User: Here are a target, pseudoazurin from Alphaproteobacteria, and a nanobody design.

Target: MPNRGEAGVMVFEPAFIEAAPGNTLRFIATDRGHNAQGIEGMLPEGAAAFISRPGDDFELTVTKEGIYGVKCTPHFAMGMVALIQVGAADNLDAALDVKHRGKAAGVFENLFAQVRQ

Starting nanobody: QVQLQESGGGLVQPGGSLRLSCAASGRIGGIIRASWFRQAPGKEREFVAVARKSDGWTFYADSVQGRFTVSRDDAKNTVYLQMNSLKPEDTAVYYCAIYLGNRGGRVELYWGQGTQVTVSA

The predicted pose of the binder on its target:
């Protein structure tokens, strides 16, 4: 099921998503202040960067296998992040080396623990 | 095949200390990242601490910062969680999670079975 945010909370729901190459994920903006931005260093090699406008629904077609780290730009430090696994997690080592601050670090650790073998 | 053995839990009074161990055995190429999580009755699993091999980075949940220390003994493929100044709210089942790398196209992430820590008078 496509990813979507829930009303007024600082979370993506679900925060961990497994997908296949070619799937399209929909990020539904439940409040005007939320967006979806790909995190530098947490995208598969060759995947395009993305950032949606706050308040807009956003569709992301994932064509490259790997781990996609996603944040809500203004709420990143509060832990509003998500992780998408598209097929094989070939960039997991690189994604794990990205340093995060605040609550995002703990939330990502919980998400990384869900990556499939 | 890799197996994790957690130990060191038990019953302790408030203000006490425990040291949890998570020993990995089998085909261990080296522990790249080790994390501790906990789950109290009726609550969701929560992050506690993480240690990364590449740069020695550690990070702690706010609730345990300054009281808990994660460490590792690479010669024994063992990860530790030193828990000091324990409080009743630290009561939970503690789990280790060990990342060994993406080897042969397979993510090598393993979980321990959990060890109970109970802090009560």
């Amino acid at each position: 099921m496509p990813n979507r945010g829930e009303a007024g909370v600082m979370v993506f729901e679900p925060a961990f998503i497994e997908a296949a190459p070619g799937n399209t994920l929909r990020f539904i903006a439940t409040d005007r202040g939320h967006n979806a931005q790909g995190i530098e260093g947490m995208l598969p090699e060759g995947a395009a960067a993305f950032i949606s406008r706050p308040g807009d629904d956003f569709e992301l077609t994932v064509t490259k296998e790997g781990i996609y780290g996603v944040k809500c730009t203004p709420h990143f430090a509060m832990g509003m992040v998500a992780l998408i696994q598209v097929g094989a997690a070939d960039n997991l080592d690189a994604a794990l080396d990205v340093k995060h601050r605040g609550k995002a670090a703990g939330v990502f650790e919980n998400l990384f623990a869900q990556v499939r073998q | 095949q890799v197996q994790l053995q957690e130990s060191g839990g038990g019953l302790v009074q408030p203000g006490g200390s425990l040291r949890l161990s998570c020993a990995a055995s089998g085909r261990i190429g080296g522990i790249i990242r080790a994390s501790w999580f906990r789950q109290a009755p009726g609550k969701e699993r929560e992050f506690v601490a993480v240690a990364r091999k590449s740069d020695g980075w550690t990070f702690y949940a706010d609730s345990v910062q300054g009281r808990f220390t994660v460490s590792r003994d690479d010669a024994k493929n063992t990860v530790y969680l030193q828990m000091n100044s324990l409080k009743p709210e630290d009561t939970a089942v503690y789990y280790c999670a060990i990342y060994l790398g993406n080897r042969g196209g397979r993510v090598e992430l393993y979980w321990g079975q959990g060890t109970q820590v109970t802090v009560s008078a």

How does the nanobody sit?

Reply: It lies against a largely helical surface. With each chain numbered sequentially, binder R33 forms a salt bridge with target E109, CDR2 meets target D97 and K99, and CDR3 reaches target L92, L96 and Q117. Framework aromatics cover target G106, E109 and A113. All structures and outcomes here are computed predictions, not measurements.

User: The first trial edits the binder's S to K at position 35 and D to E at position 55. What happens?

Reply: S35 hydrogen-bonds to target E109, and D55 pairs with target K99. The calculation strongly disfavors the variant and finds no reliable pose. Lysine may be too long for serine's place, though either edit could be responsible.

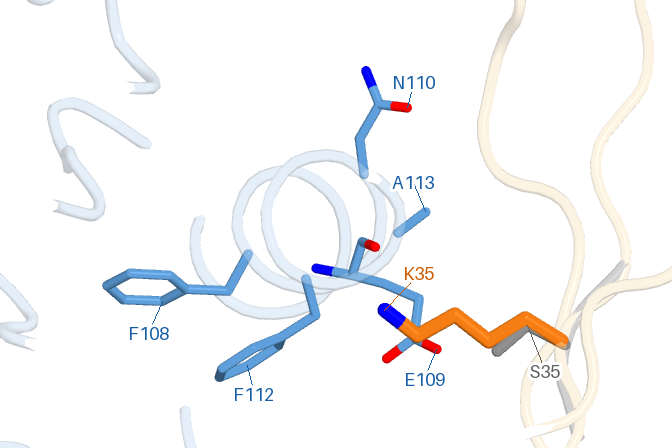
S to K at position 35, overlaid on the earlier pose near target E109, with the old side chain gray, the new orange and target residues blue. The close-ups each come from a single predicted structure, whose polar contacts are dashed; a bond that most other predictions lack is treated as absent in the text.

User: What about V to L at position 50 and S to K at position 54?

Reply: V50 rests against target E109, and S54 hydrogen-bonds to target D97. This pair outperforms the start in silico and becomes the working design. L50 keeps its contact, while K54 makes a salt bridge with D97. Charge pairing plausibly helps, but the credit cannot be divided.

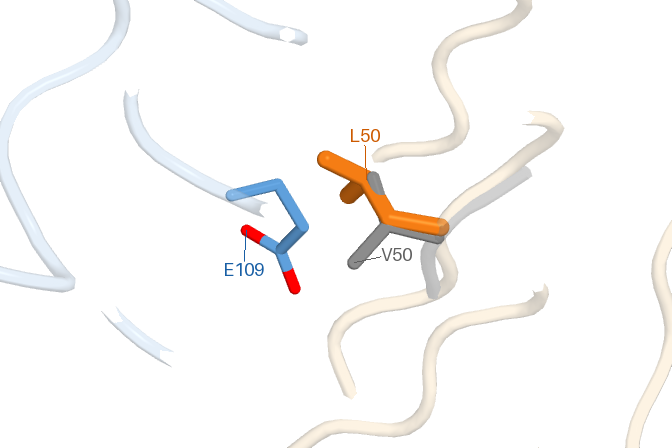
V to L at position 50, beside target E109.

User: And W to R at position 57 with E to N at position 108?

Reply: W57 leans on target K99, and E108 grazes target Q117. The variant underperforms badly in silico, so the working design stays. No dependable pose emerges to explain why.

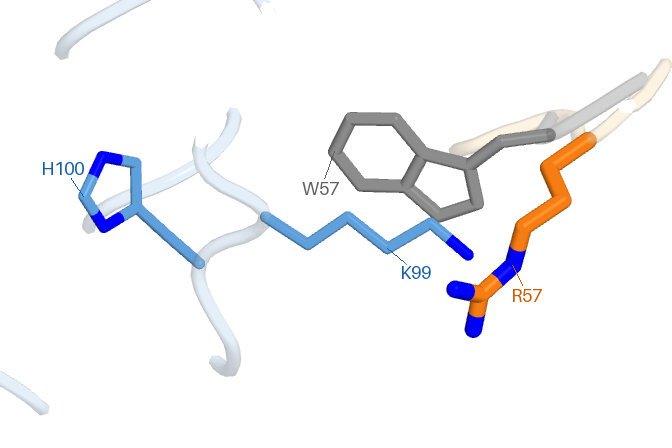
W to R at position 57, overlaid on the earlier pose near target K99 and H100.

User: How about R to H at position 33 and D to G at position 55?

Reply: Besides pairing with target E109, R33 lies against target L96 and hydrogen-bonds to its backbone. D55 pairs with target K99. These edits are heavily disfavored by the calculation, which leaves the pose uncertain. Short, mostly neutral histidine and glycine probably sustain neither salt bridge.

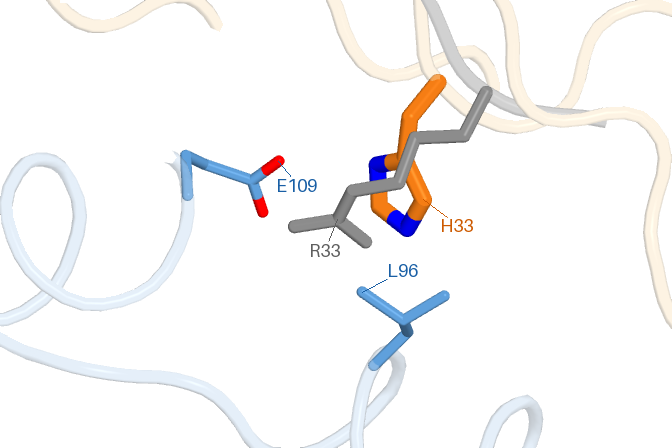
R to H at position 33, with target L96 and E109.

User: Suppose it is R to K at position 33 and V to A at position 107?

Reply: R33 links target L96 and E109. V107 touches target L92 and Q117, hydrogen-bonding to the latter through its backbone. In silico the variant is about level with the working design, which stays. K33 loses L96 but keeps the salt bridge, and A107 makes backbone hydrogen bonds to target D93 and Q117. Keeping the positive charge may be what matters at 33.

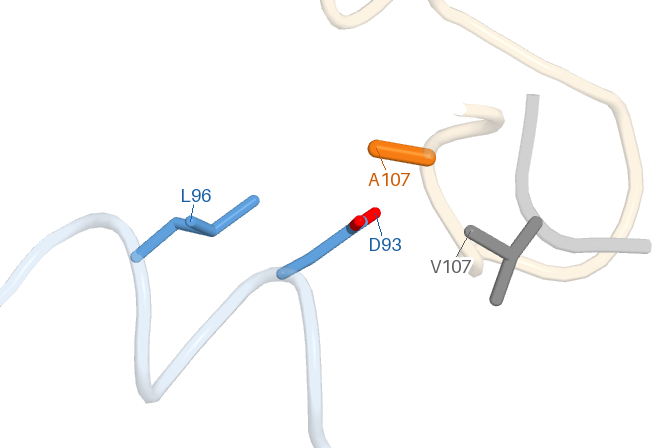
V to A at position 107 near target D93 and L96, with the old binder overlaid on the new pose.

User: What follows from R to K at position 52 and F to Y at position 59?

Reply: R52 hydrogen-bonds to the backbone of target L96 and D97, close to positive target K99. F59 rests on target A105. The calculation disfavors the pair. K52 trades those bonds for a salt bridge with D97, and Y59 adds a hydrogen bond to target G102's backbone. These contacts don't clearly explain the decline.

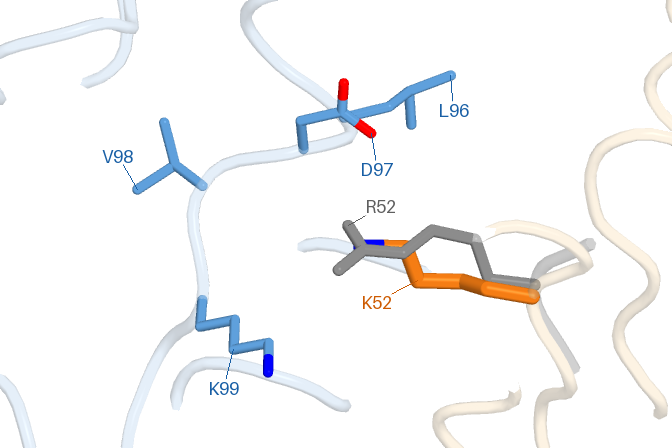
R to K at position 52, near target L96, D97 and K99.

User: And R to Y at position 33 with L to R at position 50?

Reply: Both old residues contact target E109, R33 through its salt bridge. This trial underperforms by a wide margin in silico. Y33 touches target L96 and hydrogen-bonds to target D97, R50 takes over the salt bridge, and binder S35 loses E109. Supplying the charge from another position apparently does not compensate.

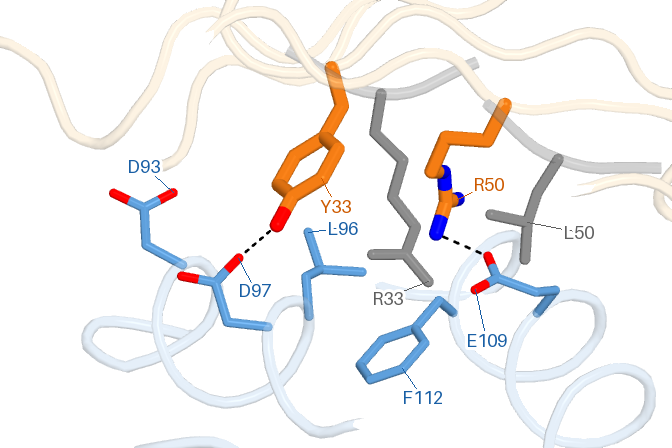
R to Y at position 33 and L to R at position 50, among target L96, D97 and E109.

User: What of R to H at position 33 with R to Y at position 52?

Reply: Both arginines hydrogen-bond to target L96's backbone, and R33 also holds target E109. The variant is sharply disfavored by the calculation, with no trustworthy pose. Losing the charge at 33 is again a suspect, though never tested alone.

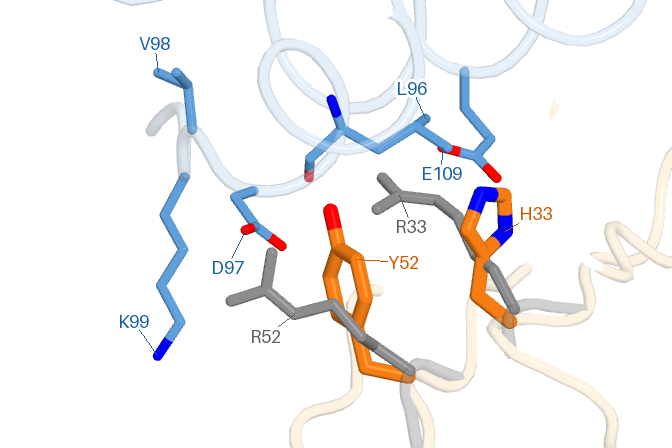
R to Y at position 52 and R to H at position 33, overlaid on the earlier pose near target L96, D97 and E109.

User: How do A to M at position 34, W to R at position 57, G to K at position 101 and E to N at position 108 fare together?

Reply: A34 has no steady target contact, W57 leans on target K99, and G101 and E108 skim target D93 and Q117, respectively. The calculation favors this set, making it the working design. The pose shifts: K101 forms a salt bridge with D93, binder R106 gains one with target D90, and N108 settles against Q117. M34 makes no lasting contact, and R57 sits near the like-charged K99. The edits at 57 and 108 fare badly as a pair, so M34, K101 or both probably make the difference.

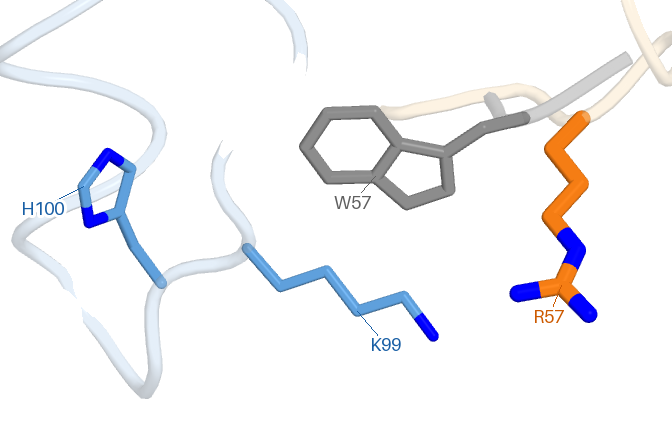
W to R at position 57, near target K99 and H100.

User: What about I to V at position 32 and R to P at position 106?

Reply: I32 brushes target D93 and L96, while R106 pairs with target D90. The result underperforms the working design in silico. V32 still grazes L96, but P106 has no steady contact. The lost salt bridge is a likely cost, and proline may also constrain the loop.

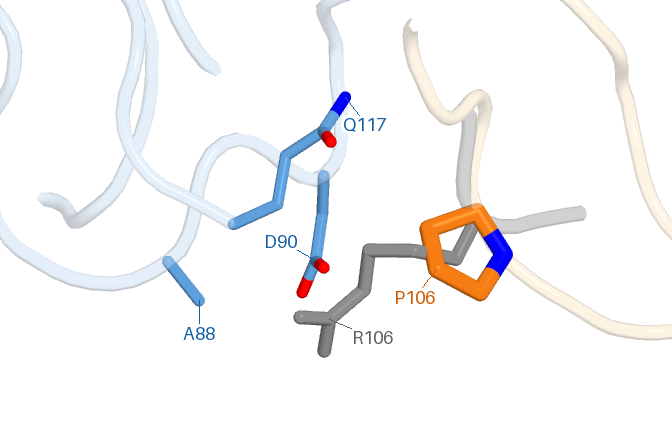
R to P at position 106, near target A88, D90 and Q117.

User: And Y to D at position 99 with V to T at position 107?

Reply: Y99 covers target L96. V107 touches target L92 and D93, and its backbone bonds to target Q117. The calculation strongly disfavors these edits and settles on no clear pose. Polar replacements probably suit the leucines poorly.

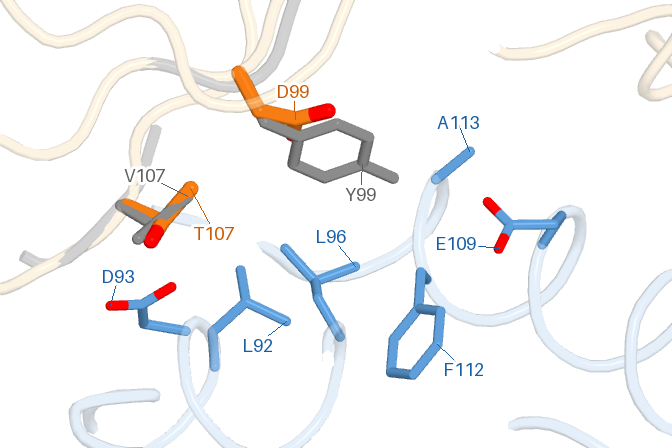
V to T at position 107 and Y to D at position 99, overlaid on the earlier pose near target L92, D93 and L96.

User: What happens with R to S at position 52 and F to G at position 59?

Reply: R52 now pairs with target D97, and F59 lies across target A105, G106 and E109. The variant outperforms in silico and becomes the working design. Neither new residue makes steady contact, but binder K54 gains a salt bridge with target D93, and binder R57 hydrogen-bonds to target L96's backbone. Smaller side chains may let their neighbors settle closer.

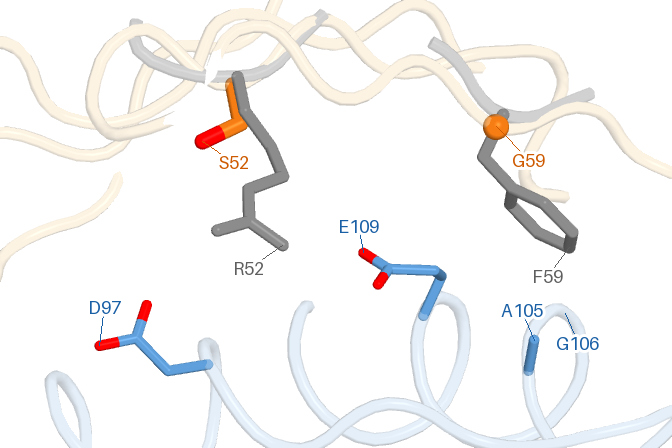
F to G at position 59 and R to S at position 52, near target D97, A105 and E109.

User: How about Y to E at position 99 and V to N at position 107?

Reply: Y99 still covers target L96, and V107 meets target L92, D93 and Q117. In silico this pair greatly underperforms, with no credible pose. Again nonpolar contact is probably lost, and an acid at 99 may be repelled by target D93.

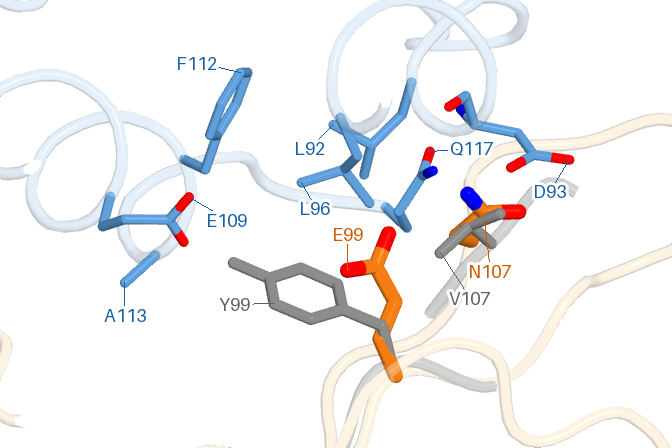
V to N at position 107 and Y to E at position 99, overlaid on the earlier pose near target L92, D93 and L96.

User: And L to G at position 50, R to Q at position 106, N to S at position 108 and L to I at position 109?

Reply: In that order, the old residues contact target E109, D90, Q117 and A113. The set is disfavored by the calculation. S108 hydrogen-bonds to Q117 and I109 keeps A113, but G50 loses contact, Q106 only skims D90, and binder V107 loses its backbone bond. Those losses likely outweigh the gain.

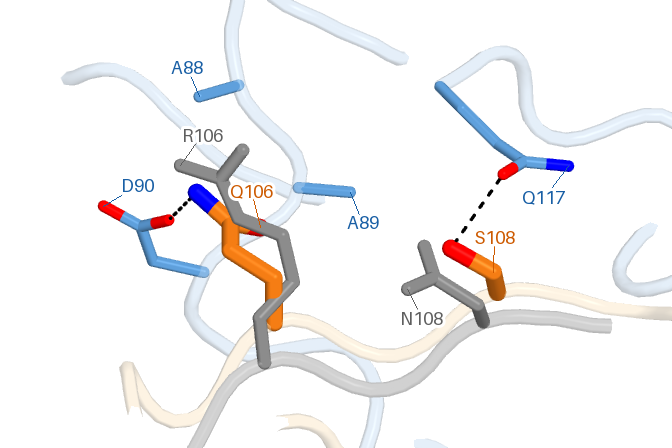
R to Q at position 106 and N to S at position 108, near target D90 and Q117.

User: What of K to G at position 54 and L to Q at position 109?

Reply: K54 pairs with target D93 and D97, and L109 rests on target A113. This variant underperforms in silico. G54 gives up both salt bridges, and Q109 merely brushes target F112 and A113. Either loss could account for it.

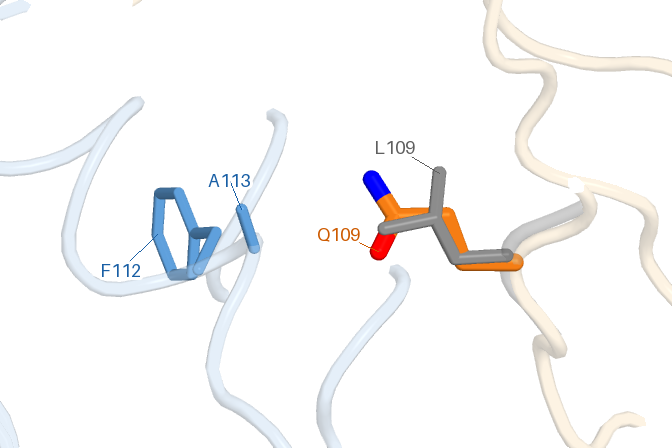
L to Q at position 109, beside target F112 and A113.

User: And R to T at position 33 with L to D at position 50?

Reply: R33 holds target L96 and E109, and L50 lies against E109. The calculation heavily disfavors the pair, and no convincing pose appears. Removing a positive charge while adding an acid beside E109 probably creates repulsion.

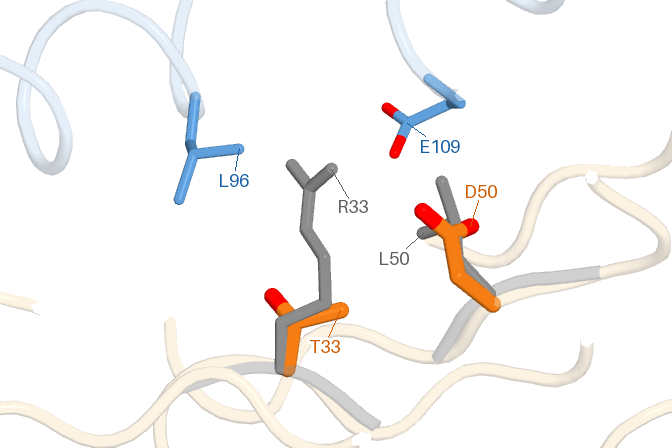
R to T at position 33 and L to D at position 50, overlaid on the earlier pose near target L96 and E109.

User: Which design comes out best, and what does this target want?

Reply: The working design, carrying M34, L50, S52, K54, R57, G59, K101 and N108, far outperforms the start in silico and has a confidently predicted interface.

Final nanobody: QVQLQESGGGLVQPGGSLRLSCAASGRIGGIIRMSWFRQAPGKEREFVALASKKDGRTGYADSVQGRFTVSRDDAKNTVYLQMNSLKPEDTAVYYCAIYLKNRGGRVNLYWGQGTQVTVSA

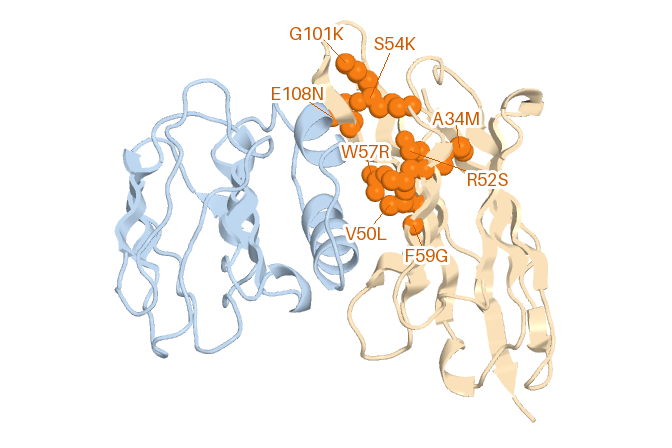
The final complex, with the target pale blue, the binder pale orange and side chains differing from the start as orange spheres.

The predictions favor positive side chains facing the target's acids: binder R33 at E109, K54 at D93 and D97, K101 at D93, and R106 at D90. They also favor nonpolar contact, with binder Y99 on target L96, V107 on L92, L50 and F47 against E109, and F37, L109 and W111 on A113. Binder positions 52 and 59 can be small together.

Because edits come in groups, individual roles remain inferences. The patterns to avoid are losing the positive charge at binder position 33, 54 or 106, putting acids at 50 or 99, and introducing polar side chains at 107 or 109.